User: Here is a 63-residue minibinder and its target, a bacterial DUF4468 domain-containing protein. How does the starting design sit?

Target: MRIWHLILSGLIFFSGCGRLIKVPEQKRAITQVYPIQLSKDEIYDRALEWCAKRYISADNAIVVRDKEKGKIICRGTAQYSEYFNFLVDRPFGYSLTIEVKDNKYRVSFDSFIVYYSERDLKSGPAEYEFEISKIKRILAKVAESLRDYISSGVSEKEKKTEEEW

Starting binder: SEAERLKDRIDDLFYLMVQVMRASDRAKDSENGEEIKEIAMQIIEIIEARIMYLSQQLKEVLQ

Advisor: Two helices lie against the target. The first meets target Tyr116, Tyr128 and several charged residues, while the second runs from target Leu20 and Arg19 to the Phe84–Phe86 loop. Every structure and binding effect here is computed, not measured.

User: Binder Glu45 rests on target Ile12, and Met52 on target Phe84 and Asn85. I'm curious whether p.Glu45Ala with p.Met52Gln leaves the target bound more firmly.

Advisor: No, about as firmly, by prediction, so the start remains the current lead. Ala45 only grazes Ile12. Gln52 keeps the Phe84 contact and a backbone hydrogen bond to Asn85, suggesting methionine is dispensable there.

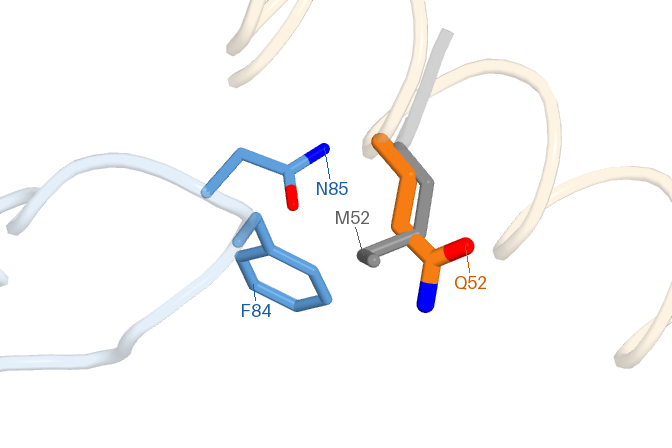
Replacement p.Met52Gln by target Phe84 and Asn85, with the old side chain gray, the new orange and target residues blue. Each close-up shows one of several predicted models, with close polar atoms joined by dashes; the text counts only contacts that most of the models share.

User: Binder Glu38 has no steady target contact, and Glu45 meets target Ile12. Does p.Glu38Tyr with p.Glu45Leu bind less well than the current lead?

Advisor: No, it is predicted to bind better, and both replacements carry forward. Neither new residue touches the target steadily, so contacts don't explain the gain.

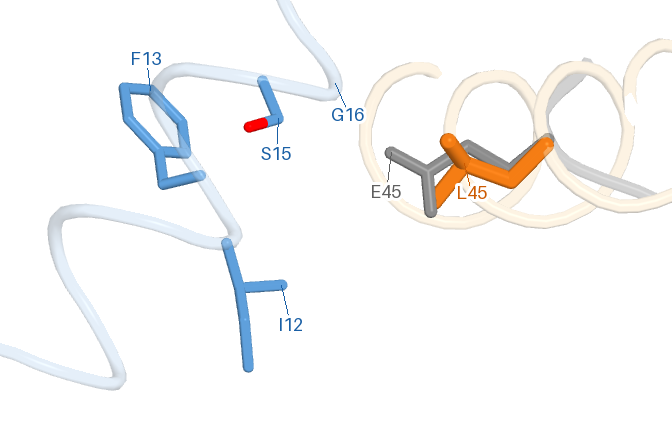
Replacement p.Glu45Leu near target Ile12 and Phe13.

User: Binder Glu48 forms a salt bridge with target Arg19. I need something at least as good as the current lead. Does p.Glu48Lys clear that bar?

Advisor: No, the prediction falls short. Lys48 merely brushes target Phe84, and binder Met17 and Met21 also lose Arg19. A positive charge probably suits the arginine's surroundings poorly.

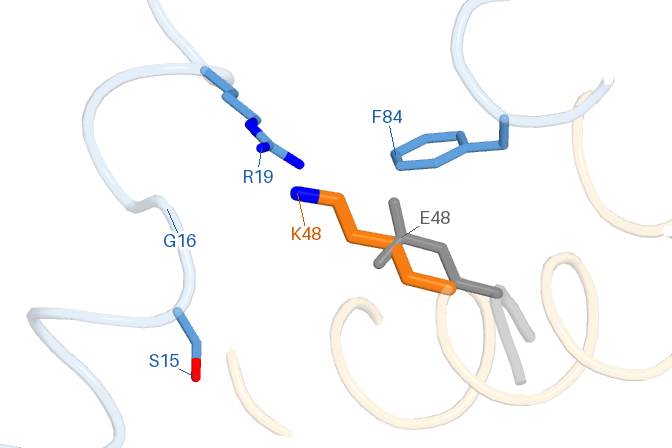
Replacement p.Glu48Lys near target Arg19 and Phe84.

User: Binder Ser24 just reaches target Leu20. With p.Ser24Asn, does the binder hold on as well as before?

Advisor: Yes, and even better in the model, making this the current lead. Asn24 settles against Leu20, its extra length likely closing a small gap.

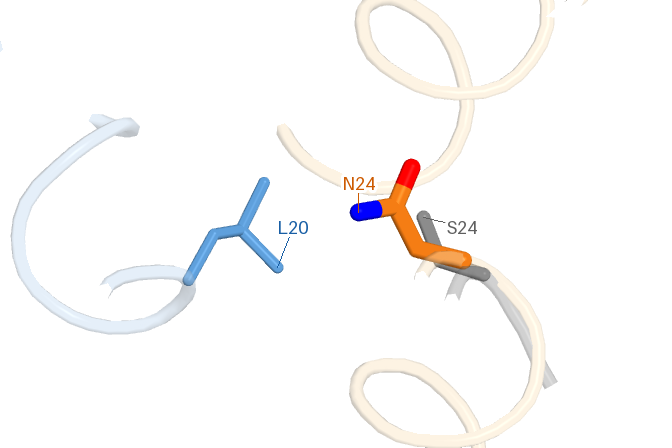
Replacement p.Ser24Asn beside target Leu20.

User: Binder Phe14 contacts target Glu82, Phe84, Arg90 and Tyr116; Tyr15 contacts target Tyr116 and Lys122; Ser55 contacts target Phe84. Is the combination of p.Phe14Met, p.Tyr15Trp and p.Ser55Gly enhancing, neutral or detrimental for affinity?

Advisor: Enhancing, as predicted, and all three join the current lead. Met14 trades Glu82 for target Val88, Trp15 adds target Ser123, and Gly55 skims target Phe86, which binder Ile10 and Ile51 now reach. A flexible chain, broader ring and vacated space may improve the fit, but the credit can't be divided.

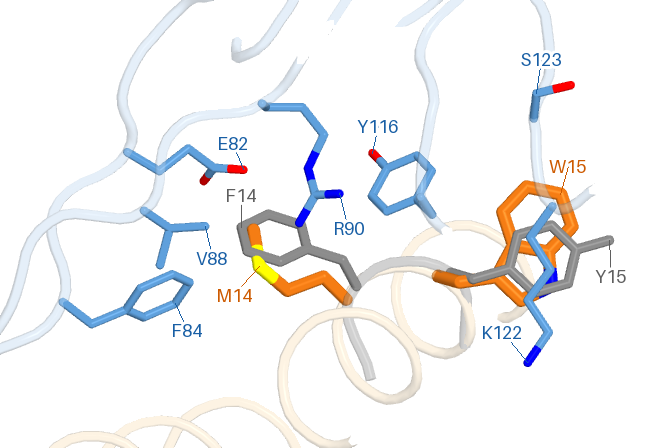
Replacements p.Phe14Met and p.Tyr15Trp among target Phe84, Val88, Arg90, Tyr116 and Lys122.

User: Binder Met21 touches target Arg19, Leu20, Tyr128 and Phe130, and Met52 touches target Phe84 and Asn85. Is binding worse or better with p.Met21Ala and p.Met52Lys?

Advisor: Neither; predicted binding is about unchanged, and the current lead stays. Ala21 keeps only Tyr128, backbone hydrogen bond included. Lys52 keeps Phe84 and its backbone bond to Asn85. Those bonds may matter more than the side chains.

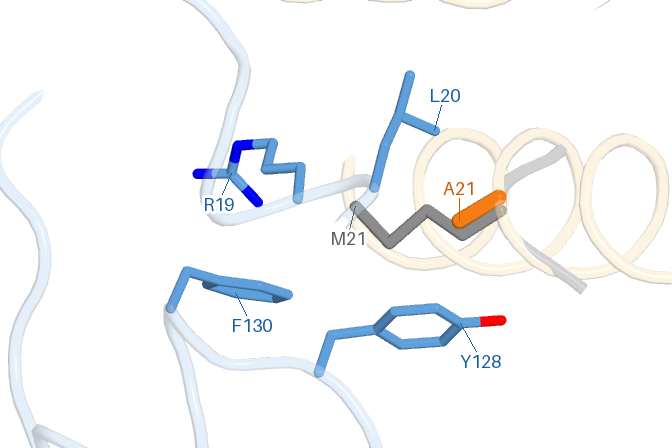
Replacement p.Met21Ala near target Arg19, Leu20, Tyr128 and Phe130.

User: Binder Ile44 leans on target Leu20. Does p.Ile44Val grip more firmly than the current lead?

Advisor: No, less firmly, the model says. Val44 meets target Arg19 instead, and is plausibly too short to cover Leu20.

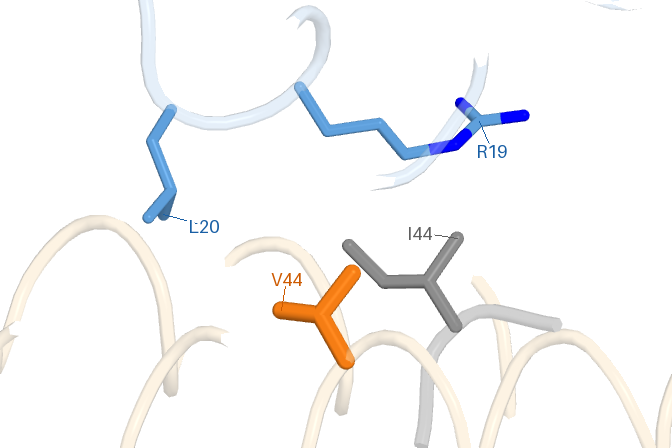
Replacement p.Ile44Val by target Arg19 and Leu20.

User: Binder Met14 lies among target Phe84, Val88, Arg90 and Tyr116. Does the p.Met14Leu variant bind less well?

Advisor: Yes, less well, by prediction. Leu14 loses Val88 and Arg90, perhaps because its branched side chain lacks methionine's reach.

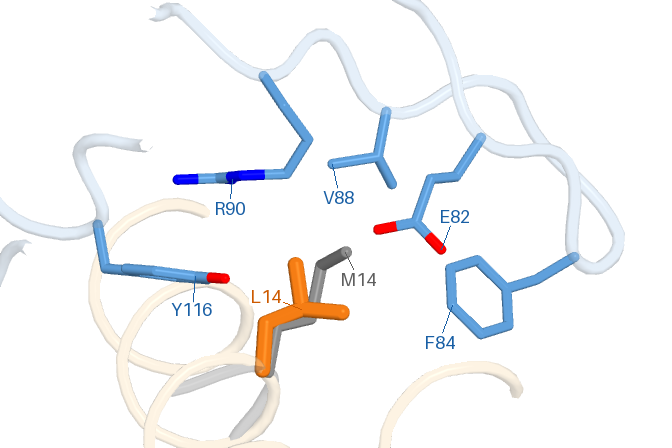
Replacement p.Met14Leu amid target Phe84, Val88, Arg90 and Tyr116.

User: Binder Gln42 has no steady target contact, and Gly55 skims target Phe86. Does p.Gln42Lys with p.Gly55Val at least match the current lead?

Advisor: No, it falls short in the model. Lys42 has no steady partner either. Val55 presses on target Tyr83 and Phe84, the binder shifts, and its Met14 loses target Phe84 and Val88. Crowding at 55 is plausible, though not isolated.

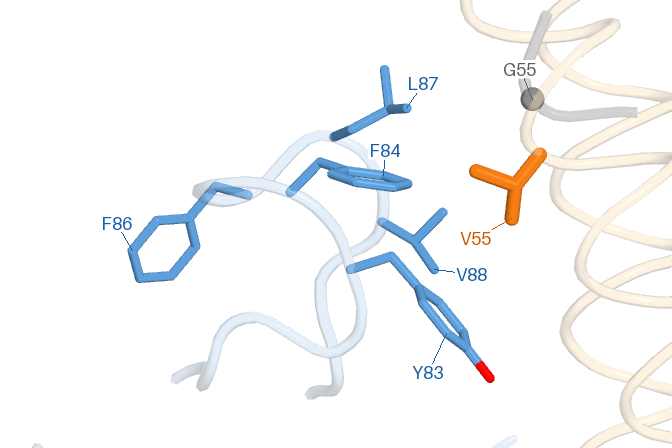
Replacement p.Gly55Val by target Tyr83, Phe84 and Phe86.

User: Binder Met21 sits among target Arg19, Leu20, Tyr128 and Phe130. Asp25 bonds to target Lys22 and Tyr128, while Lys59 bonds to target Asn85's backbone and touches Phe86. Does the hold survive p.Met21Glu, p.Asp25Asn and p.Lys59Tyr?

Advisor: No, the predicted hold is far weaker. Glu21 gains a salt bridge to Arg19 but loses Phe130, Asn25 only grazes its partners, and Tyr59 has no steady contact. Binder Arg22 also loses target Pro125 and Glu127. Placing a charge in a largely oily site while shedding polar bonds may explain it.

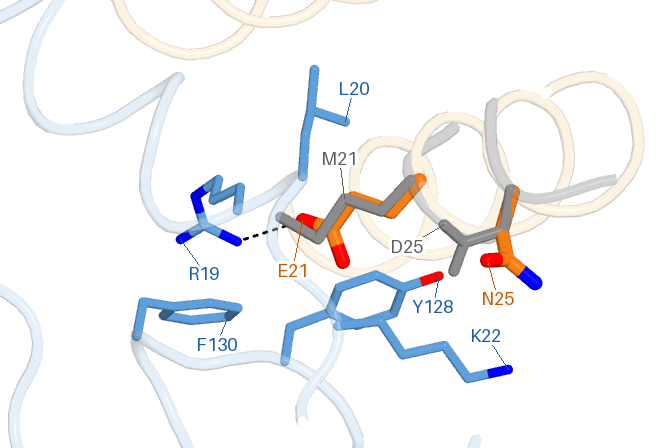
Replacements p.Met21Glu and p.Asp25Asn near target Arg19, Lys22 and Tyr128.

User: Binder Arg22 bonds to target Pro125, Glu127 and Tyr128; Asp25 to target Lys22 and Tyr128; and Met41 covers target Phe13, Cys17 and Leu20. How would you classify p.Arg22Gln with p.Asp25Tyr and p.Met41Pro?

Advisor: Detrimental to predicted affinity. Gln22 keeps only a hydrogen bond to Glu127, Tyr25 rests on Lys22, and Pro41 retains just Leu20. The lost salt bridges could be responsible, as could proline straining the helix.

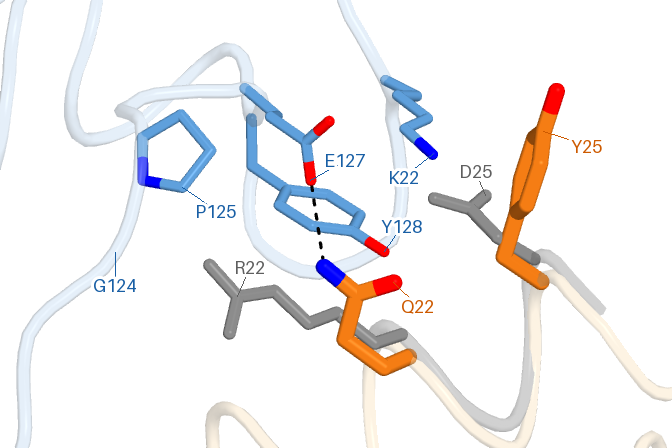
Replacements p.Arg22Gln and p.Asp25Tyr near target Lys22, Glu127 and Tyr128.

User: Binder Asp11 pairs with target Arg90 and touches Tyr116, while Met21 and Met41 flank target Leu20. Is binding worse or better with p.Asp11Asn, p.Met21Ala and p.Met41Ala?

Advisor: Neither; it is computed to be about the same, so the current lead stays. Asn11 hydrogen-bonds to Arg90, Ala21 touches target Tyr128, and Ala41 grazes Leu20. Binder Ala40 now meets Leu20, possibly compensating.

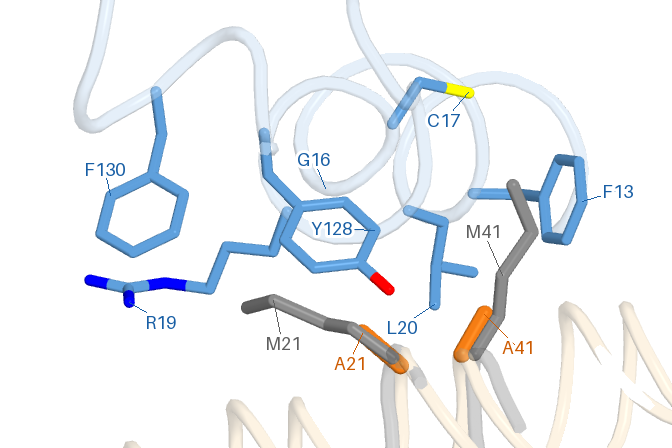
Replacements p.Met21Ala and p.Met41Ala near target Phe13, Leu20 and Tyr128.

User: Binder Arg22 bonds to target Pro125, Glu127 and Tyr128, while Gln56 brushes target Asn85. I wonder whether p.Arg22Met with p.Gln56His binds more firmly.

Advisor: No, less firmly, by prediction. His56 sits closer against Asn85, but Met22 only skims Tyr128. Methionine cannot replace arginine's charge and hydrogen bonds, the likelier cause.

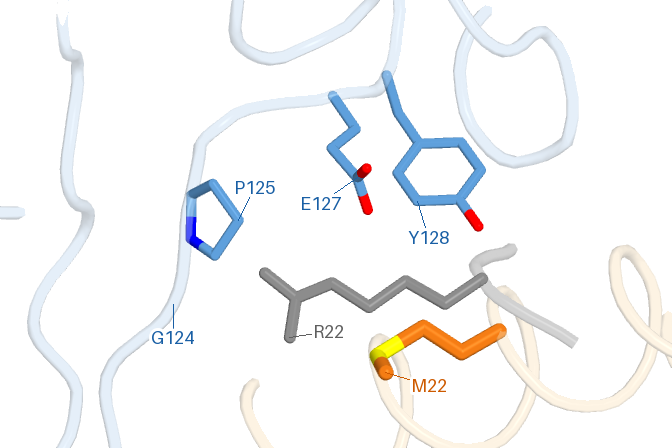
Replacement p.Arg22Met by target Pro125, Glu127 and Tyr128.

User: Binder Arg22 and Asp25 pair with target Glu127 and Lys22, respectively, and Met52 meets target Phe84 and Asn85. Does combining p.Arg22Tyr, p.Asp25Ile and p.Met52Phe weaken binding?

Advisor: Yes, greatly, in the prediction. The binder can't be placed reliably, so its new contacts are unknown. Removing both charges is one possible cause.

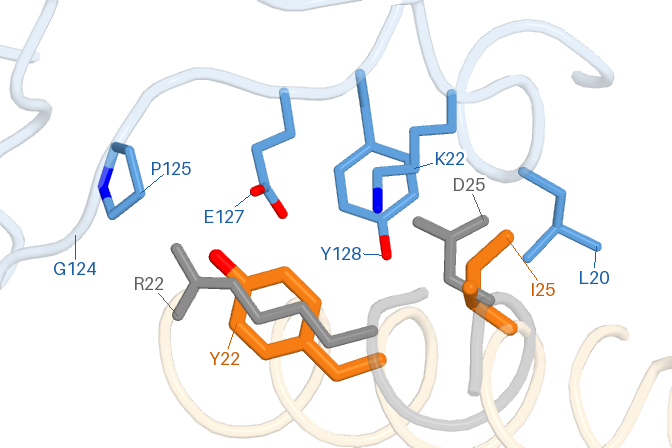
Replacements p.Arg22Tyr and p.Asp25Ile with target Lys22, Glu127 and Tyr128.

User: Binder Asn24 touches target Leu20, and Lys59 engages target Asn85 and Phe86. Does p.Asn24Tyr with p.Lys59Phe measure up to the current lead?

Advisor: No, it is predicted to fall short. The rings keep Leu20 and Phe86, but Phe59 lacks the hydrogen bond to Asn85. That loss, or the bulk at 24, may be responsible.

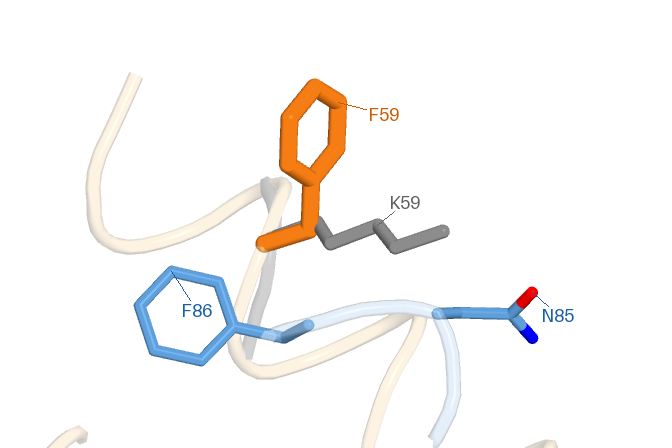
Replacement p.Lys59Phe by target Asn85 and Phe86, with the old binder laid onto the new pose.

User: Binder Met21 touches target Arg19, Leu20, Tyr128 and Phe130. Does p.Met21Trp hold on as well as before?

Advisor: No, its modelled hold is far weaker. Trp21 touches the same residues but loses the backbone hydrogen bond to Tyr128. Since alanine was tolerated, excess bulk is the likely problem.

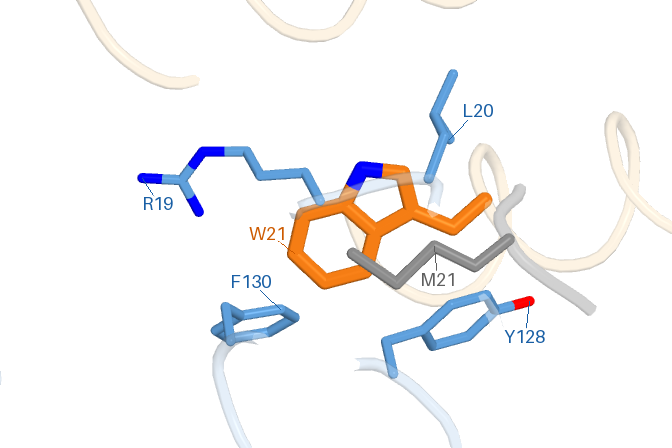
Replacement p.Met21Trp among target Arg19, Leu20, Tyr128 and Phe130.

User: Binder Ile44 meets target Leu20, and Lys59 meets target Asn85 and Phe86. Is p.Ile44Thr with p.Lys59Glu enhancing, neutral or detrimental?

Advisor: Detrimental, as computed. Thr44 leaves Leu20 and just brushes target Arg19, while Glu59 loses the Asn85 bond and grazes Phe86. Both side chains are shorter, and glutamate cannot donate that hydrogen bond, so either could contribute.

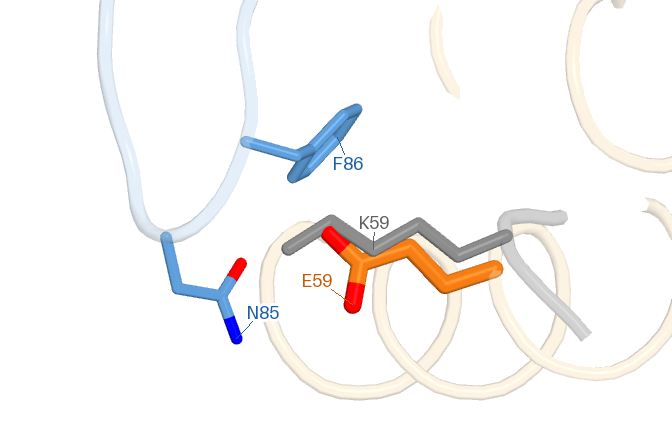
Replacement p.Lys59Glu by target Asn85 and Phe86.

User: Binder Asp12 pairs with target Lys122 near the like-charged Asp120. Asp25 bonds to target Lys22 and Tyr128, and Met41 covers target Phe13, Cys17 and Leu20. Is binding worse or better with p.Asp12Trp, p.Asp25Tyr and p.Met41Phe?

Advisor: Worse, by prediction. Trp12 skims Lys122, Tyr25 rests on Lys22, and Phe41 loses Cys17. The rings apparently don't make up for the lost salt bridges.

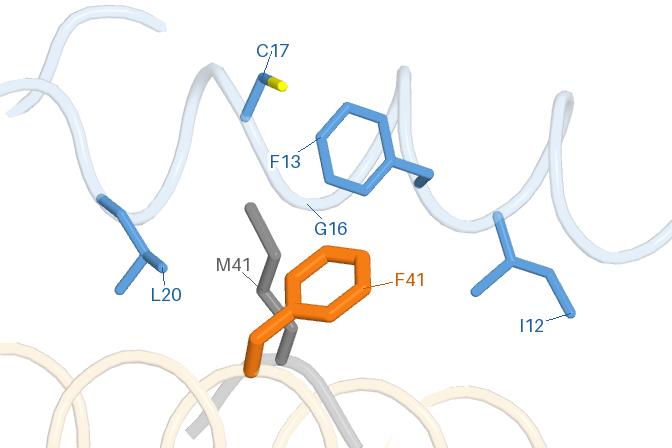
Replacement p.Met41Phe by target Phe13, Cys17 and Leu20.

User: Which design is best overall, and what does this target want?

Advisor: The best carries p.Phe14Met, p.Tyr15Trp, p.Ser24Asn, p.Glu38Tyr, p.Glu45Leu and p.Ser55Gly. It is predicted to bind far better than the start, with a confidently modelled interface.

Final binder: SEAERLKDRIDDLMWLMVQVMRANDRAKDSENGEEIKYIAMQIILIIEARIMYLGQQLKEVLQ

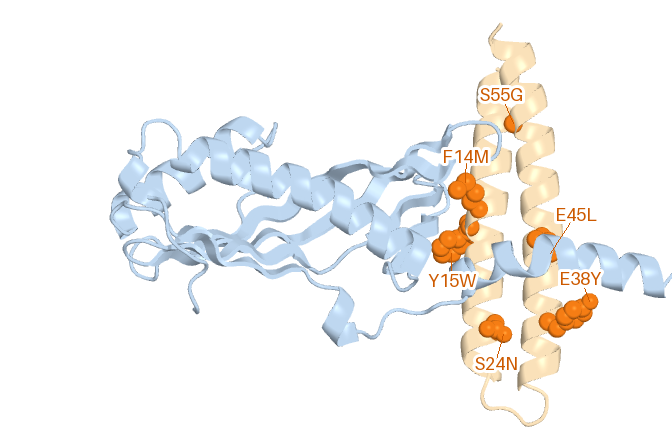
The final complex, target pale blue and binder pale orange, with side chains that differ from the start as orange spheres.

The predictions favor complementary charges: binder Glu48 against target Arg19 and, judging from combined replacements, binder Arg22 and Asp25 against target Glu127 and Lys22, plus Lys59 bonding to target Asn85's backbone.

They also favor closely sized side chains: binder Ile44 and Asn24 on target Leu20, and flexible Met14 by target Phe84 and Val88, accompanied by Trp15 and tiny Gly55. Binder positions 21 and 41 tolerate alanine, and 52 tolerates glutamine or lysine, at least in combination.

The predictions argue against tryptophan at 21, leucine at 14, shortening 44 or reversing the charge at 48, and less directly against bulk at 55 or trading salt bridges for oily contacts.